Interviewer: How does a nanobody grip a surface where greasy side chains lie among charges and exposed backbone? The target is a probable molybdenum cofactor guanylyltransferase from the Bacteroidota/Chlorobiota group.

Target sequence: MKKDITGIILCGGKSSRMQTNKALLKISGKPVIEIIAERLKSIFNVVLISTNDSKKYNFLNLPLVNDIINDKGPLGGIYSALKLSTTEKNFIISCDMPLINVELIKYLINLNSDKAILLPKSKGRIHQLCGVYSKSVISIIEDVFNLSQVNKSIKGSVYELIEIVPTNLIDVEHLPFYDENQFLNMNSPEDYELIKNIYENQ

Starting nanobody: EVQLQESGGGLVQAGGSLRLSCAASGSISDFVSTGWYRQAPGKQREVVAVIYGKGKAVYVDSVKGRFTISRDNAKNTVYLQMNSLKPEDTAVYYCNVKLLVSSLFPEWGKGTLVTVSS

Designer: It needs to cover the grease while giving polar groups partners. Every structure and binding outcome here is computed, not measured. Numbering runs sequentially along each chain, without an antibody scheme.

Interviewer: Assume S103G+L104G is introduced in CDR3. Is binding predicted to drop?

Designer: No, it's predicted to rise, and this mutant becomes the incumbent. Ser103 only grazes the target's Ser139 and Leu104 has no steady contact, whereas both glycines hydrogen-bond to Ser139 through their backbones. Flexibility probably lets the loop approach, though neither substitution earns separate credit.

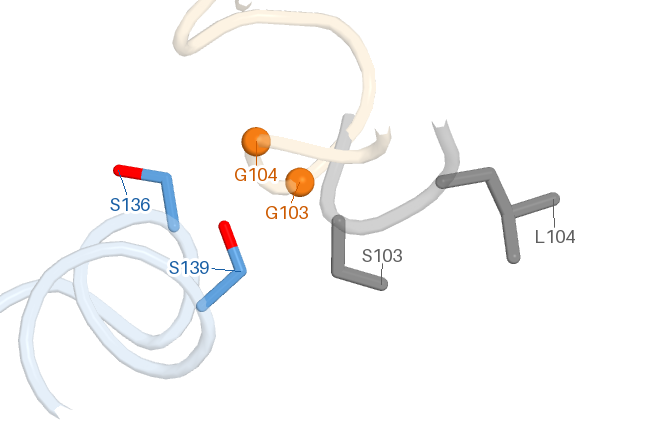
S103G+L104G near target Ser136 and Ser139, with old side chains gray, new ones orange and target residues blue. Dashes in these pictures mark polar contacts in a single prediction; the description keeps to bonds found in a majority of the models.

Interviewer: Would K98R, also in CDR3, make a stronger or weaker candidate?

Designer: Neither; it seems equivalent, so Lys98 stays. Arginine keeps the salt bridge to the target's Asp143, trading packing there for a hydrogen bond to Ser139. Either positive charge appears to serve.

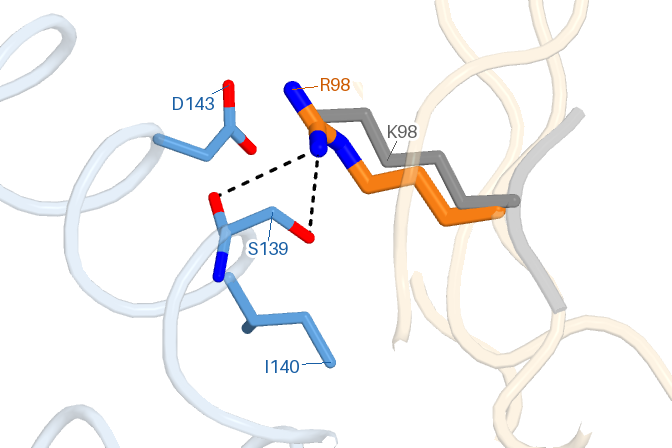
K98R with target Ser139, Ile140 and Asp143.

Interviewer: What happens with L100T in that loop?

Designer: Predicted binding weakens. Leu100 rests against the target's Ala116, Ser136 and Pro166, while the mutant has no reliable pose. Threonine may be too short and polar.

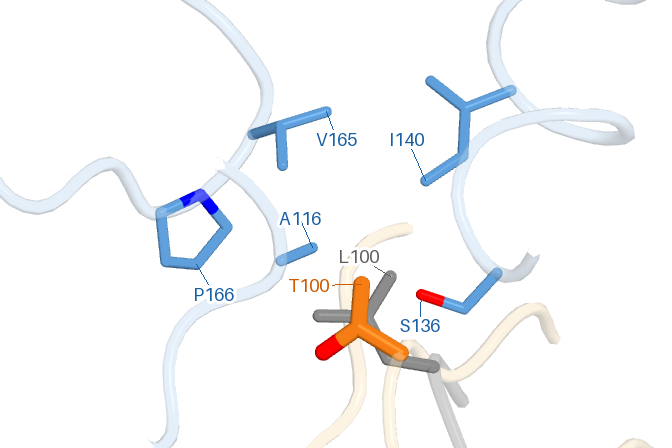
L100T with target Ala116, Ser136 and Pro166.

Interviewer: Consider V32G+G104P. Does it raise, lower or preserve binding?

Designer: It lowers predicted binding sharply, leaving no dependable pose. Val32 in CDR1 loses the side chain that covers the target's Ile140, and proline at 104 has no amide hydrogen to offer Ser139. Either could be responsible.

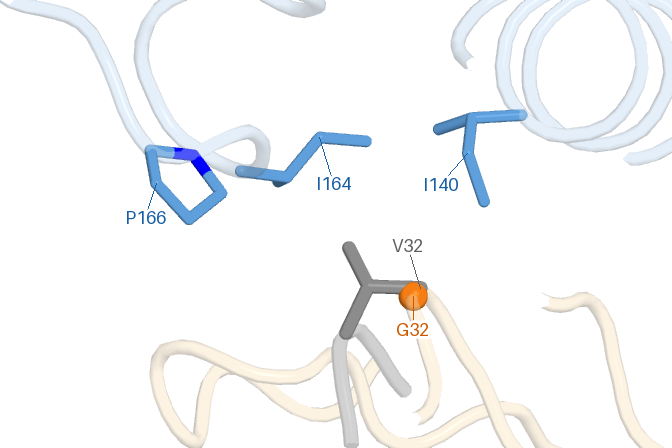
V32G with target Ile140, Ile164 and Pro166.

Interviewer: Assume Y52F+G103L. Is binding predicted to drop?

Designer: Yes, and the pose becomes uncertain. In the incumbent, Tyr52 in CDR2 lies against the target's Ile164 and Gly103 bonds to Ser139. The effects of removing a hydroxyl and enlarging the glycine can't be separated here.

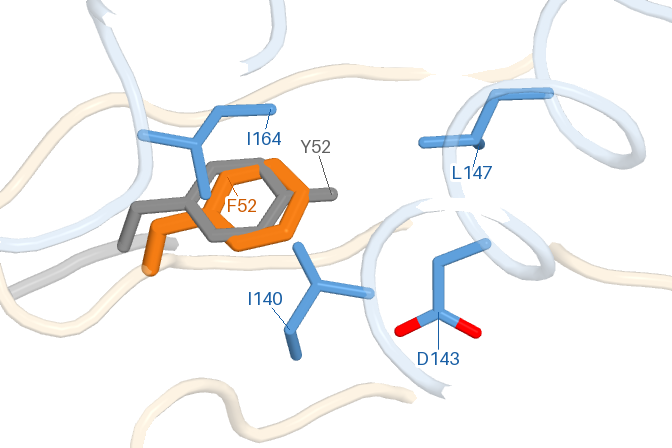
Y52F with target Ile140, Asp143, Leu147 and Ile164.

Interviewer: Would V32T be stronger or weaker?

Designer: Weaker, it seems. Threonine is valine's size but hardly reaches the target's Ile140, and both CDR3 glycines lose their bonds to Ser139. A hydroxyl probably suits this greasy spot poorly.

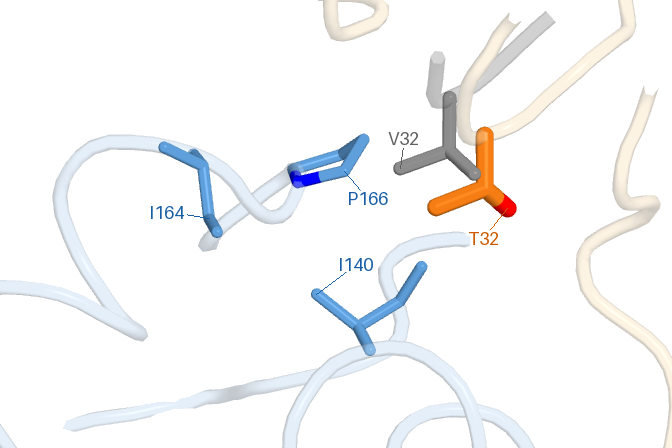
V32T with target Ile140, Ile164 and Pro166.

Interviewer: What if we go with V32L?

Designer: Predicted binding improves greatly, making this the incumbent. Leucine keeps the target's Ile140 and also reaches Ser136, while the binder's Tyr52 gains contact with Ile140 and a hydrogen bond to Asp143. The longer hydrophobe apparently seats the interface better, despite some losses, including the salt bridge from binder Lys56 to target Glu163.

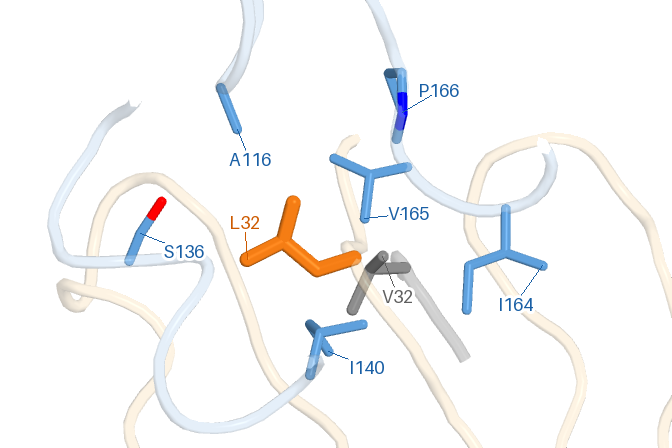
V32L with target Ser136, Ile140 and their neighbors.

Interviewer: Consider S33Y next door. Does it raise, lower or preserve binding?

Designer: It preserves predicted binding, so Ser33 stays. Serine only brushes the target's Ile140 and Asp143; tyrosine presses against Asp143 and hydrogen-bonds to it. But the binder's Tyr52 loses its own bond there, so the gain may merely be an exchange.

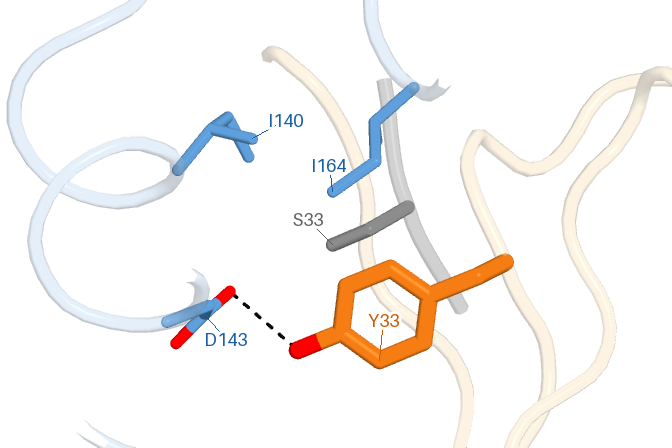
S33Y with target Ile140, Asp143 and Ile164.

Interviewer: Assume S33H+K56D. Is binding predicted to drop?

Designer: Yes, steeply, with no trustworthy pose. Lys56 in CDR2 lies on the target's Ile164, and aspartate would bring negative charge near Glu163. Repulsion is plausible, but the histidine could contribute too.

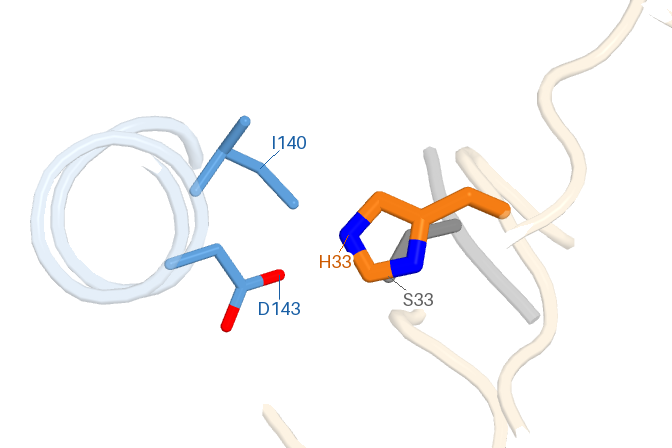
S33H near target Ile140 and Asp143, with the mutant laid onto the earlier design's pose.

Interviewer: Would G104K be stronger or weaker?

Designer: Much weaker, it seems. The backbone bond to the target's Ser139 dwindles to a passing touch, and the binder's Gly53 loses its backbone pairing with Ile164. A side chain here may shift the whole nanobody.

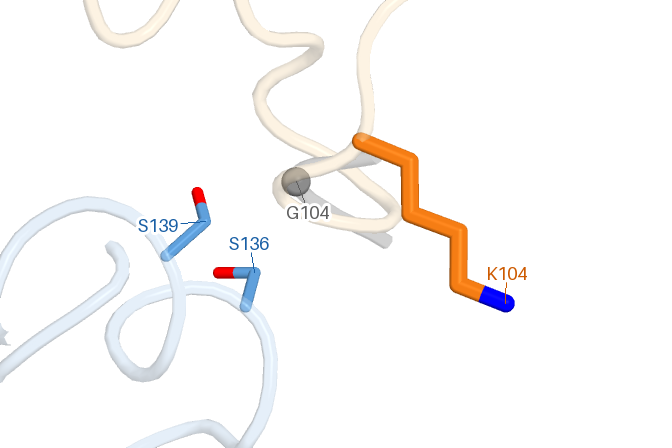
G104K with target Ser136 and Ser139.

Interviewer: What happens with V58W+G104H?

Designer: Predicted binding weakens. In CDR2, Val58 touches the target's Leu147, and tryptophan extends that to Val144, Ile154, Glu160 and Ile164. Yet His104 forfeits the Ser139 bond, and the Gly53 pairing disappears. Broader contact doesn't rescue this pair, and tryptophan's own effect is unknown.

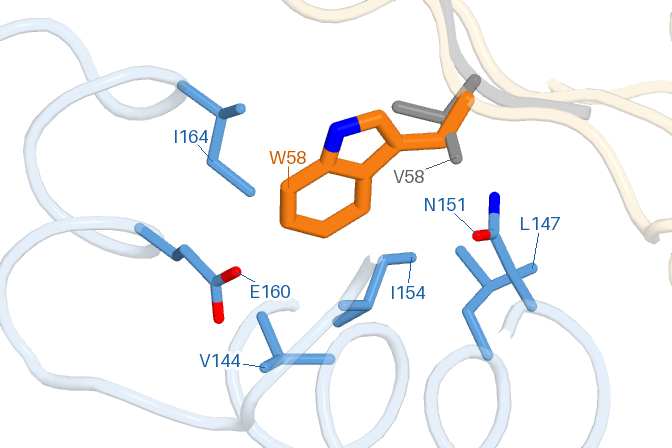
V58W with target Val144, Leu147, Ile154, Glu160 and Ile164.

Interviewer: Consider G53L+K56L in CDR2. Does it raise, lower or preserve binding?

Designer: It lowers predicted binding greatly. Leu53 leans on the target's Pro166 instead of pairing with Ile164's backbone, and Leu56 scarcely meets Ile164, where lysine packs. Added grease seems a poor replacement, though the blame can't be divided.

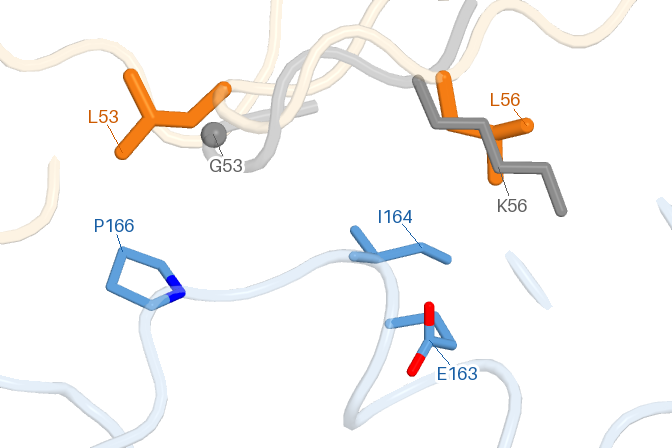
G53L+K56L with target Glu163, Ile164 and Pro166.

Interviewer: Assume L100V. Is binding predicted to drop?

Designer: Yes. Leu100 now sits against the target's Lys115 and Ala116, while valine only skims Asp114 and Ser136. Since threonine also falls short, leucine's reach probably matters beyond being nonpolar.

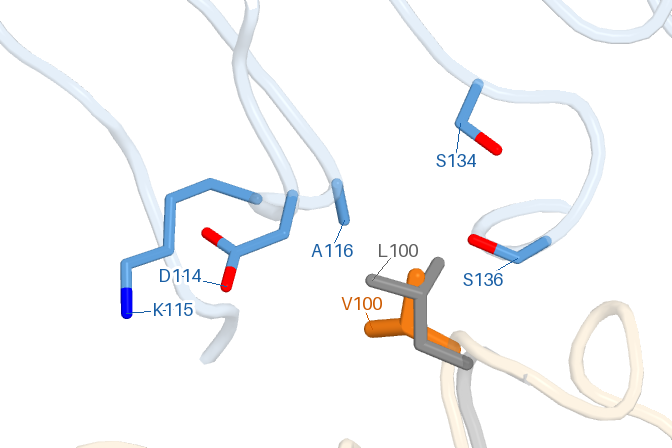
L100V with target Asp114, Lys115, Ala116 and Ser136.

Interviewer: Would G104D be stronger or weaker?

Designer: Far weaker, it seems, with no convincing pose to replace glycine's bond to the target's Ser139. Both charges fare badly here, suggesting a need for glycine's small size or flexibility.

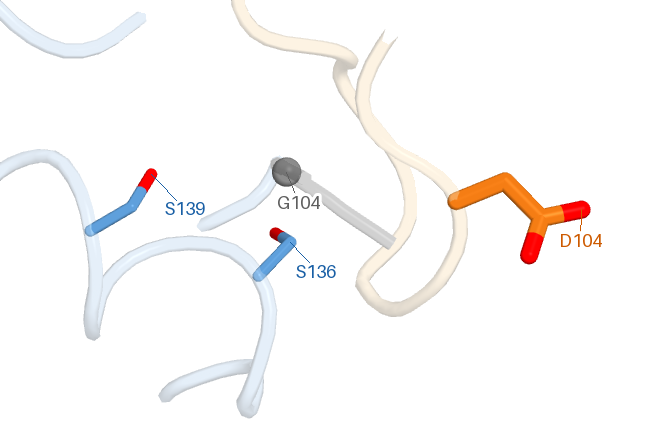
G104D near target Ser136 and Ser139, with the mutant laid onto the earlier design's pose.

Interviewer: What happens with K54F in CDR2?

Designer: Predicted binding gets much weaker. Lys54 runs along the target from Glu163 to Pro166, hydrogen-bonding to the backbones of Ile162 and Ile164. Phenylalanine touches Val165, Pro166 and Thr167 but makes neither bond, which likely explains the cost.

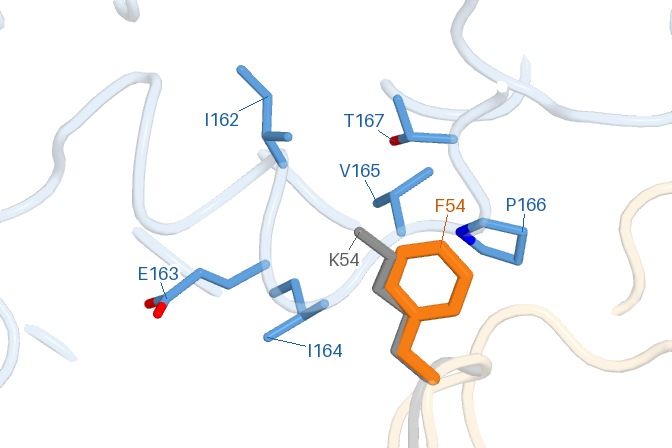
K54F with the target stretch from Ile162 to Thr167.

Interviewer: Consider G103P. Does it raise, lower or preserve binding?

Designer: It lowers predicted binding sharply. Gly103 by now only grazes the target's Lys135 and Ser136, so proline's loss of contact explains little. Its rigidity may reshape the loop and shift the pose, as the binder's Tyr52 also leaves Asp143 and Leu147.

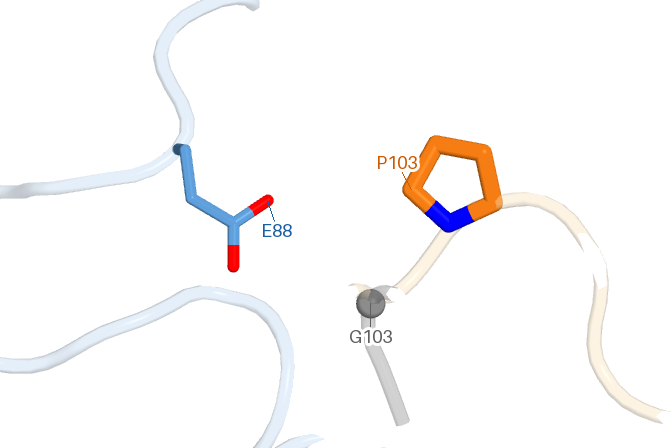
G103P with target Glu88, the old binder laid onto the new pose.

Interviewer: Assume Y52F alone. Is binding predicted to drop?

Designer: No, it's predicted to rise, and this becomes the incumbent. The ring keeps the target's Ile140, Asp143, Leu147 and Ile164, giving up only the hydrogen bond to Asp143. Binder Val58 regains Ile154, and Lys98 adds a bond to Ser139. The hydroxyl looks dispensable in these largely greasy surroundings. The earlier Y52F+G103L loss may reflect Leu103, although that mutant also lacks Leu32.

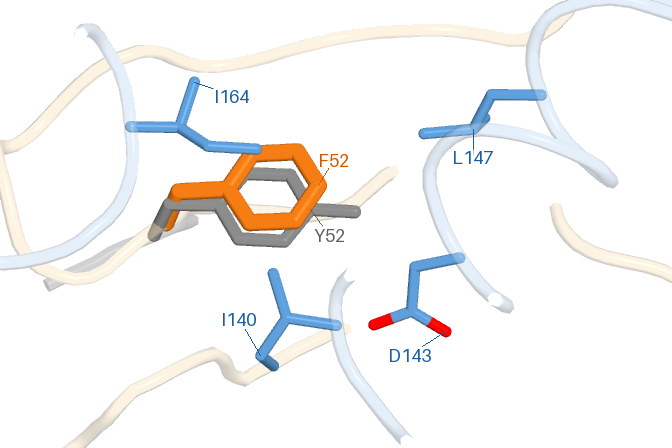
Y52F with target Ile140, Asp143, Leu147 and Ile164.

Interviewer: Would K56I+P106R be stronger or weaker?

Designer: Much weaker, it seems. Ile56 touches the target's Ile164 as lysine does, and Arg106 in CDR3, like proline, makes only glancing contact near Ser139. Despite a new bond from binder Ser102 to target Glu88, Gly53 and Lys54 both lose their backbone pairing with Ile164. That may be the cost, whichever substitution causes it.

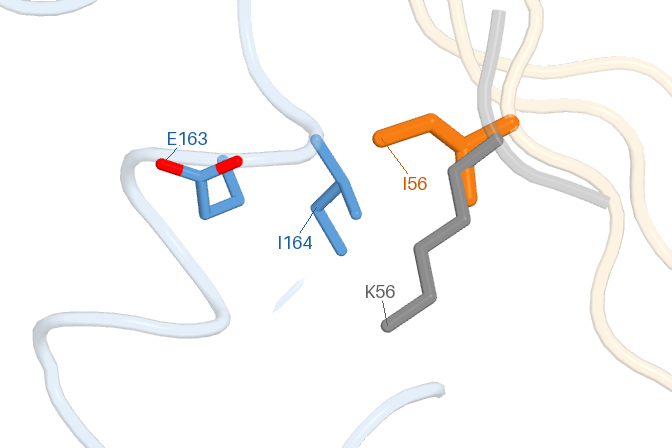
K56I with target Glu163 and Ile164.

Interviewer: Which design comes out best overall?

Designer: The one carrying V32L+Y52F+S103G+L104G, predicted to bind far better than the start, with a confidently modelled interface.

Final sequence: EVQLQESGGGLVQAGGSLRLSCAASGSISDFLSTGWYRQAPGKQREVVAVIFGKGKAVYVDSVKGRFTISRDNAKNTVYLQMNSLKPEDTAVYYCNVKLLVSGGFPEWGKGTLVTVSS

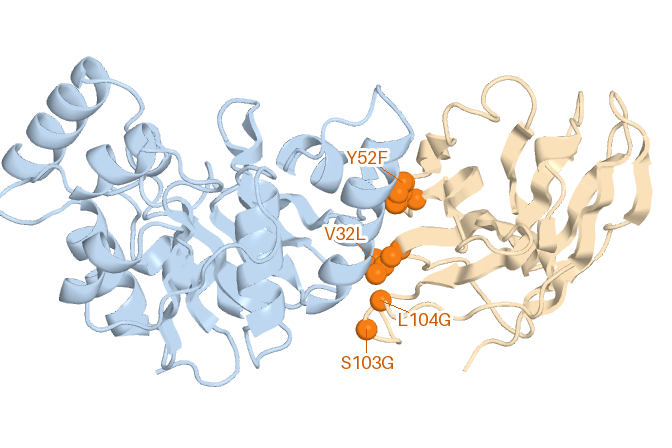
The final complex, with the target pale blue, the binder pale orange and side chains that differ from the start as orange spheres.

Interviewer: So what does this target want from a binder?

Designer: The predictions favor nonpolar side chains with enough reach: Leu32 on the target's Ile140, Phe52 among Ile140, Leu147 and Ile164, and Leu100 by Ala116. Binder Val47, Val58 and Val60 extend that cover around target Leu147, Val150 and Ile154, while Tyr59 and Asp61 bond to the target's Val150–Lys152 stretch.

They also favor a positive charge at binder position 98 facing Asp143, Gly53 and Lys54 bonding to the target backbone around Ile164, and glycines at 103 and 104 near Ser139. Lys56 is worth keeping, though its replacements all come in pairs. Avoid shorter or polar residues at 32 and 100, proline at 103, side chains at 104, and bulk that comes at the expense of backbone hydrogen bonds.